Client: The target is the ATP-dependent Clp protease adaptor ClpS from Saprospiraceae, possibly a single domain of it: MSTFSFSSYESEEVLLDETTTIDQQELIVYNDDHNTFEWVINCFVDVLRHTQEQAEQLSYMIHFTGKASVKIGSYIMLKPFKEALTDKGLSVVIS

The starting binder is an antibody Fv: VH: EVQLVQSGAEVKKPGASVKVSCKASGYVSTNDDMHWVRQAPGQGLEWMGRINIGNGNTNYAQKFQGRVTMTRDTSISTAYMELSRLRSDDTAVYYCARKLLDYWGQGTLVTVSS VL: QSVLTQPPSVSEAPRQRVTISCSGSSSIFGRYSIHWYQQLPGKAPKLLIYYYNNRLAGVSDRFSGSKSGTSASLAISGLQSEDEADYYCAALQSSGSEVVFGGGTKLTVL

Predicted structure:
Amino acid sequence: MSTFSFSSYESEEVLLDETTTIDQQELIVYNDDHNTFEWVINCFVDVLRHTQEQAEQLSYMIHFTGKASVKIGSYIMLKPFKEALTDKGLSVVIS
Amino acid sequence: EVQLVQSGAEVKKPGASVKVSCKASGYVSTNDDMHWVRQAPGQGLEWMGRINIGNGNTNYAQKFQGRVTMTRDTSISTAYMELSRLRSDDTAVYYCARKLLDYWGQGTLVTVSS
Amino acid sequence: QSVLTQPPSVSEAPRQRVTISCSGSSSIFGRYSIHWYQQLPGKAPKLLIYYYNNRLAGVSDRFSGSKSGTSASLAISGLQSEDEADYYCAALQSSGSEVVFGGGTKLTVL
């Protein structure tokens, strides 16, 4: 099935068999030098409505790995969260 | 990379004081705590306290209240721990460690003997 | 007496699995998070597991952590002689102001 996929017909053969999440983007927070651990946790609870435990786990992950995805969704859904977290001083992107 | 380099080994007499330094390089943050942890020969790890590098606020373990002072000099990225009125049971390796104890200094042996 | 209790020693044969426990009060487990450290002879402690069950980058997948109630556990599978070390759990507040160490566990690989 693989070798003739480059034919000029762009048929949608078997696209349904390889499921991907369309519209799923990630709200990614990067580690920074300026925010306290507690501030970041409170931002996730207040803005993203994470439980205390979820916010703690994500904050540790950001610290130790440099970044974490903190929410998944469409760009339209994520944009207000990105803006709110950015306003609170966090380094946030949608990708 | 973050590195924590401590001052060299010291030999002290009972009643004296010791001041151990811990210089950070590779990464400087005003929101980090620096912890001090000691380990007597053959014994476990014992938390002594911490200092916030940005504002200088300290929190000391009750056992060391009144004998320990933690300071920092942000212009040279260095934290200090001073322990006074030394006794022989203060003989230990003294470590500095970054706020979540993810990076540790190499340790400073302080020997207190008469 | 440590606020966090660990067995003083554990031993197991090569290639087998060992579990090291760390237990404490409900107040410790309700306000602090548990992290695991390996200390090889003559070396500074090294972080292995952060926040109960997350391996630090570069740590072998033979190491794993878990939590149940007021107890946390470090498991080491496929034991090797290089795993002989002291292992500490530490309880850290998210505020960063306090640290409590367990008493430590000496692991011997027979």

Where do the two meet?

Consultant: At a mostly helical site. The target's F37, E38, I41, E53, E56, Q57, Y60, M61, H63, F64 and T65 lie in helices, and D32 through T36 form a loop. Binder residues take H: for the heavy chain or L: for the light, numbered sequentially along each chain; target residues have no prefix. Every structure and verdict on binding here is computed, with no experiment behind it.

Client: What does the starting design touch?

Consultant: In CDR-H3, H:L100 lies against F37, Y60, H63 and F64, while H:D102 hydrogen-bonds to H63 and touches F64. The light chain surrounds Y60 and F64 with L:S33, L:H35, L:L47, L:Y50 and L:L56, and L:Y51 extends to E53, E56 and Q57. From CDR-H1, H:S29 and H:N31 reach the target loop. This design begins as the current lead, against which each trial is judged.

Client: What does L:Y50W do?

Consultant: It ranks about level, so the current lead stays. This framework tyrosine rests on Y60 and F64, and tryptophan keeps both while reaching M61. Elsewhere, L:S94 meets E56, but L:Y51 loses its hydrogen bond to that residue. There seems to be room for a larger ring, with gains and losses roughly cancelling.

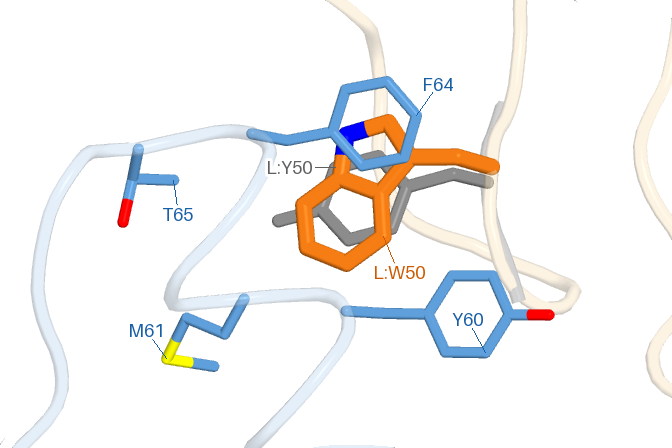
L:Y50W beside Y60, M61, F64 and T65, with the old side chain gray, the new one orange and target residues blue. The close-ups each come from a single predicted structure, whose polar contacts are dashed; some don't hold up in repeat predictions, and the text doesn't count them.

Client: And H:N31D/L:Y50V?

Consultant: The modelled interface deteriorates sharply, and both replacements are dropped. Originally H:N31 touches H34 and L:Y50 covers Y60 and F64; the variant has no reliable placement on the target. Valine may be too short to cover those rings, and aspartate brings negative charge near D32 and D33. Either could be responsible.

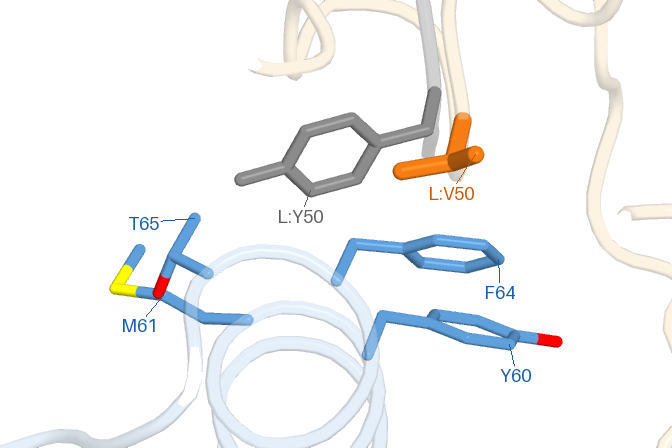
L:Y50V with the target's Y60, M61, F64 and T65.

Client: How does L:Y50D fare alone?

Consultant: It ranks far lower and is discarded. No dependable pose remains, so there are no new contacts to describe. The likely problem is exchanging a broad ring for a small carboxylate, which is costly to strip of water and gets little in return from the faces of Y60 and F64.

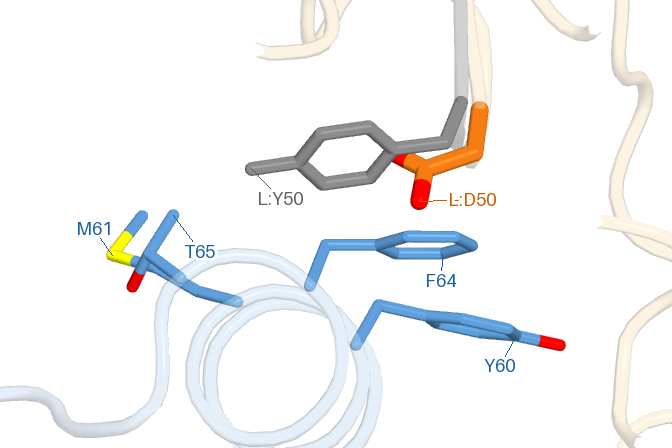
L:Y50D laid onto the earlier design's pose, near Y60, M61, F64 and T65.

Client: What about H:S29Q, in CDR-H1?

Consultant: It is predicted to be harmless, but no improvement, so the current lead keeps serine. That serine hydrogen-bonds to the backbone of D33, whereas glutamine makes no lasting contact with the target. Apparently this peripheral bond contributes little.

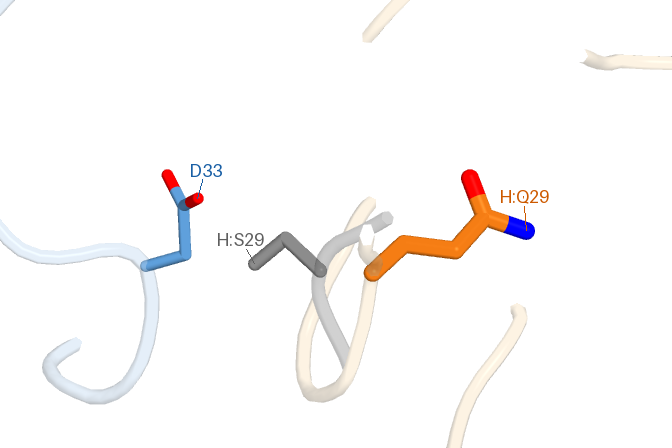
H:S29Q next to the target's D33.

Client: What happens with H:Y27Q/H:R98S/H:L100D/L:Y50E?

Consultant: The variant is far inferior by the score and is set aside. Beforehand, H:Y27 only grazes D33 and H:R98 only grazes H63, while H:L100 and L:Y50 press into the aromatic patch. Afterward, the antibody cannot be positioned with confidence. Two carboxylates facing that patch are the natural suspects, though the trial cannot divide the blame among its replacements.

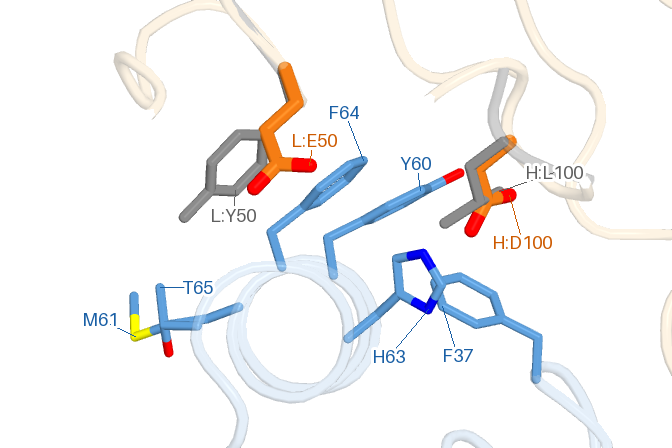
H:L100D and L:Y50E superposed on the earlier design's pose, with F37, Y60, M61, H63, F64 and T65.

Client: How does L:H35Y turn out?

Consultant: It is predicted to diminish binding, so histidine stays. This CDR-L1 residue sits against Y60, and with tyrosine the pose becomes uncertain. Perhaps the longer side chain crowds a space that fits the compact imidazole. An aromatic target surface need not welcome a bigger ring at every position.

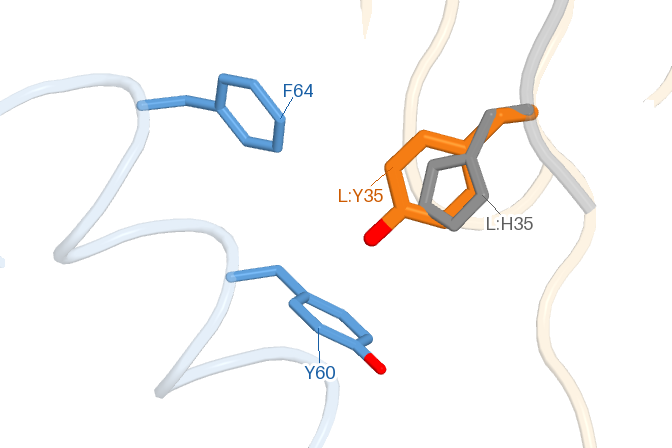
L:H35Y alongside the target's Y60 and F64.

Client: And H:K99T/H:L100R/L:H35Y/L:L56S?

Consultant: That ranks much lower and is not kept. In the current lead, H:K99 brushes H63, H:L100 nestles among the target's rings, L:H35 meets Y60 and L:L56 meets F64. The variant yields no trustworthy arrangement. L:H35Y is already unfavorable alone; a charge at H:100 and less nonpolar cover for F64 may add to the damage.

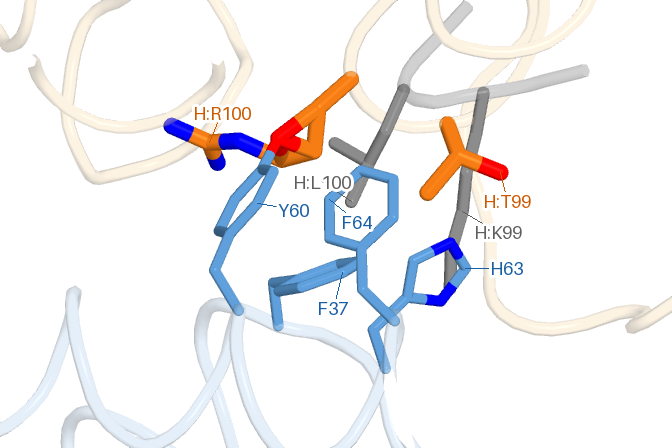
H:L100R and H:K99T near F37, Y60, H63 and F64.

Client: What does H:L100F give?

Consultant: The modelled interface improves, and this becomes the current lead. Phenylalanine retains leucine's contacts with F37, Y60 and H63, though not F64, and L:S94 now settles against F37. A flat, nonpolar ring plausibly fits among these aromatic side chains better than a branched one. The quality of a fit can matter more than how many residues it touches.

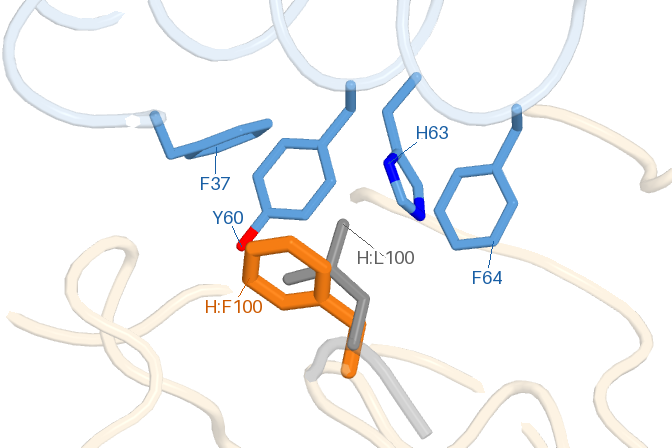
H:L100F amid the target's F37, Y60, H63 and F64.

Client: What about L:Y51F, in CDR-L2?

Consultant: The ranking hardly moves, and tyrosine is retained. Removing the hydroxyl ends the hydrogen bonds to E56 and the backbone of E53, but the ring still lies along E56, Q57 and Y60 and now rests on E53. L:S95 also picks up E38. This suggests that the ring does most of the work here.

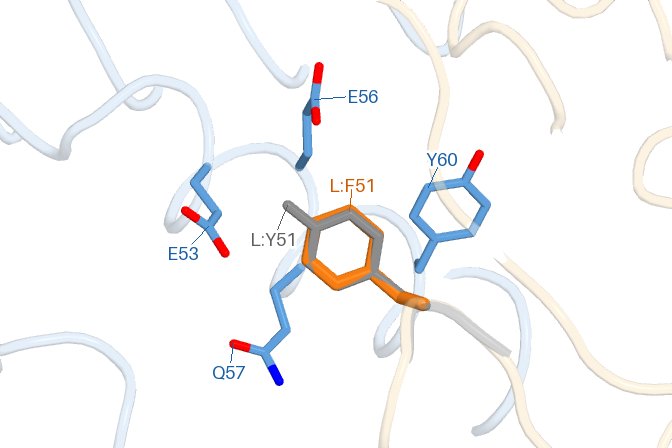
L:Y51F against the target's E53, E56, Q57 and Y60.

Client: And H:D102E?

Consultant: It is predicted to boost binding and joins H:L100F in the current lead. Glutamate, like aspartate, hydrogen-bonds to H63 and touches F64, while a contact between L:Y50 and M61 disappears. The contacts do not explain the gain. The extra methylene may simply let the carboxylate meet H63 at a better angle.

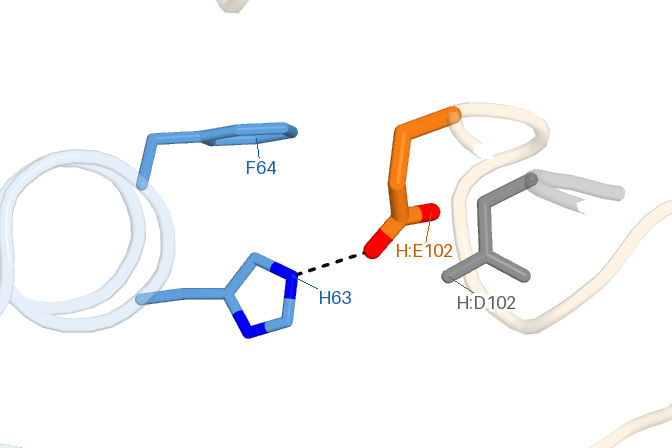
H:D102E beside the target's H63 and F64.

Client: How does H:F100Y/L:Y50F compare?

Consultant: It is far inferior by the score, and the current lead stands. Tyrosine at H:100 holds on to F37 and H63 but loses Y60. Phenylalanine at L:50 keeps Y60 and F64 and adds M61. That points toward the new hydroxyl at H:100 fitting poorly in a nonpolar spot, but neither replacement appears alone, so the hydroxyl removed from L:50 could matter too.

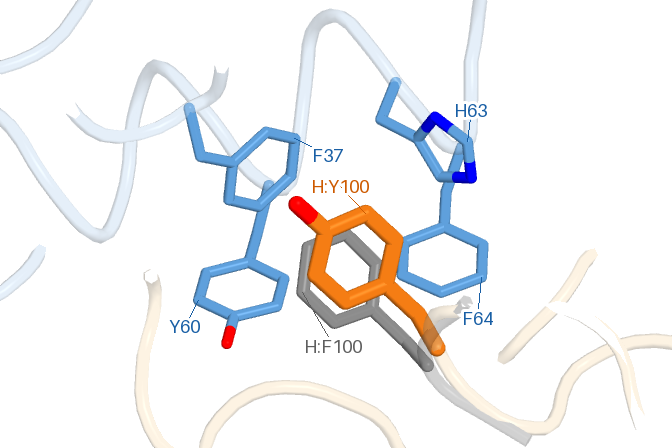
H:F100Y with the target's F37, Y60, H63 and F64.

Client: What comes of H:F100K/L:Y50W/L:Y51W/L:N54T?

Consultant: The modelled interface deteriorates greatly, and none of it carries forward. Lysine touches the same residues as phenylalanine plus F64, and L:W50 adds M61. L:W51 stays on E56, Q57 and Y60 without tyrosine's hydrogen bonds, and threonine at L:54 gives up asparagine's bond to Q57. The bonds from H:E102 to H63 and L:S33 to Y60 also vanish, and L:S94 shifts from F37 to E56. A charge among the rings and the combined loss of hydrogen bonds are both plausible causes.

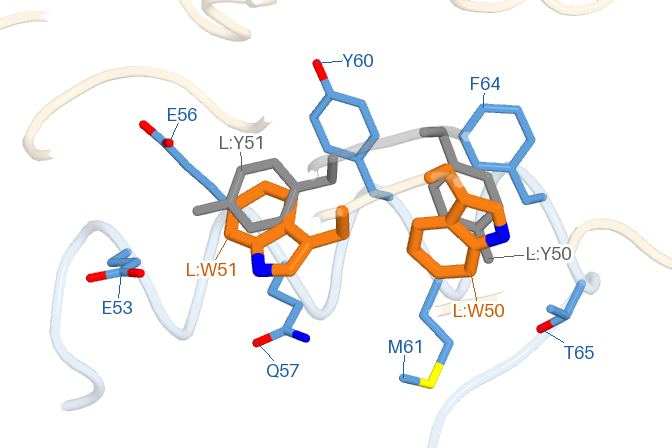
L:Y51W and L:Y50W facing E53, E56, Q57, Y60, M61, F64 and T65.

Client: What does L:Y50W do by itself on the current lead?

Consultant: It is predicted to be harmless again, and is not adopted. As before, tryptophan adds M61 to Y60 and F64, while L:Y51 loses its bond to E56. The same trade appears despite the altered CDR-H3, which also makes tryptophan an unlikely sole cause of the previous trial's drop.

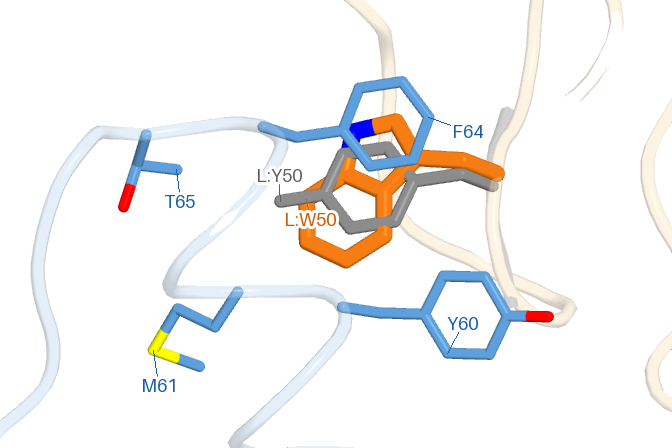
L:Y50W near the target's Y60, M61, F64 and T65.

Client: And H:N52Y/L:G96L?

Consultant: The pair ranks higher, and both enter the current lead. Neither original residue has a steady target contact. The new CDR-H2 tyrosine just reaches T36, and the CDR-L3 leucine still makes none. Elsewhere, H:N31 comes to rest on D33, H:F100 gains F64, and L:H35 forms a hydrogen bond to Y60. The benefit may be indirect, through loop shape or seating, and cannot be assigned to either replacement.

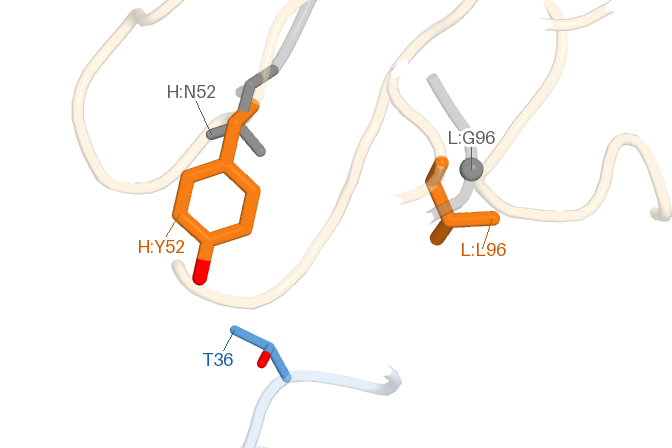
H:N52Y and L:G96L shown with the target's T36.

Client: What about H:L101A/L:Y50W/L:L92F/L:E98D?

Consultant: The set is predicted to be helpful and becomes the current lead. Tryptophan at L:50 extends beyond Y60 and F64 to M61 and T65. L:F92 skims Y60, which leucine did not, while H:101 and L:98 make no steady target contact before or after. H:Y27 now lies against D33 and hydrogen-bonds to it, and H:K99 settles on H63. In exchange, H:N31 leaves H34, and the bonds from L:S33 to Y60 and L:Y51 to E56 go. Since L:Y50W alone is neutral in earlier designs, the gain probably involves its companions.

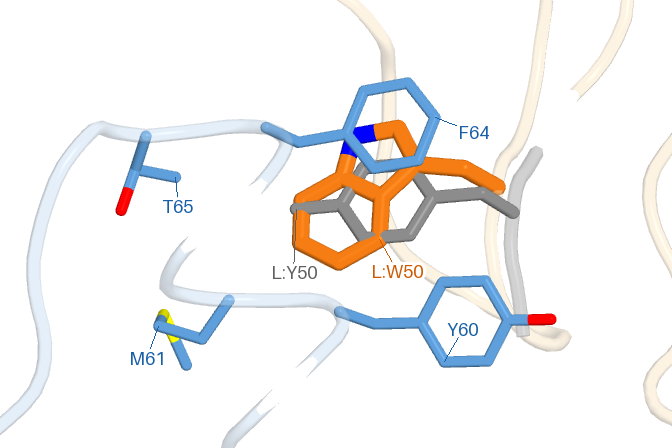
L:Y50W across the target's Y60, M61, F64 and T65.

Client: Which design is best overall?

Consultant: That last one, which ranks far above the start and has a confidently predicted interface. It carries H:N52Y/H:L100F/H:L101A/H:D102E and L:Y50W/L:L92F/L:G96L/L:E98D.

Its sequences are: VH: EVQLVQSGAEVKKPGASVKVSCKASGYVSTNDDMHWVRQAPGQGLEWMGRIYIGNGNTNYAQKFQGRVTMTRDTSISTAYMELSRLRSDDTAVYYCARKFAEYWGQGTLVTVSS VL: QSVLTQPPSVSEAPRQRVTISCSGSSSIFGRYSIHWYQQLPGKAPKLLIWYYNNRLAGVSDRFSGSKSGTSASLAISGLQSEDEADYYCAAFQSSLSDVVFGGGTKLTVL

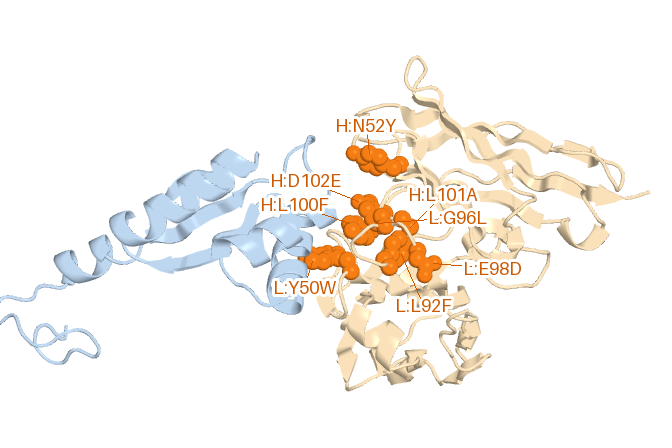
The whole final complex, with the target pale blue, the binder pale orange and side chains that differ from the start as orange spheres.

Client: So what does this target want from a binder?

Consultant: The predictions favor nonpolar cover for F37, Y60, H63 and F64, with polar contacts around it. At H:100 they prefer phenylalanine to leucine, and at H:102 glutamate to aspartate as the partner for H63. L:50 suits tyrosine or tryptophan across Y60 and F64, supported by L:L47 and L:L56. L:35 does better with histidine, and L:51 accepts tyrosine or phenylalanine along E56, Q57 and Y60. The hydrogen bonds from H:S29 and L:Y51 each look dispensable, and residues that hardly touch the target can still help in combination.

The clearest things to avoid are aspartate at L:50 and tyrosine at L:35, each unfavorable alone. The predictions also lean against valine or glutamate at L:50, and against a charge or hydroxyl at H:100, although that evidence, like the doubt over phenylalanine at L:50, comes only from combined replacements.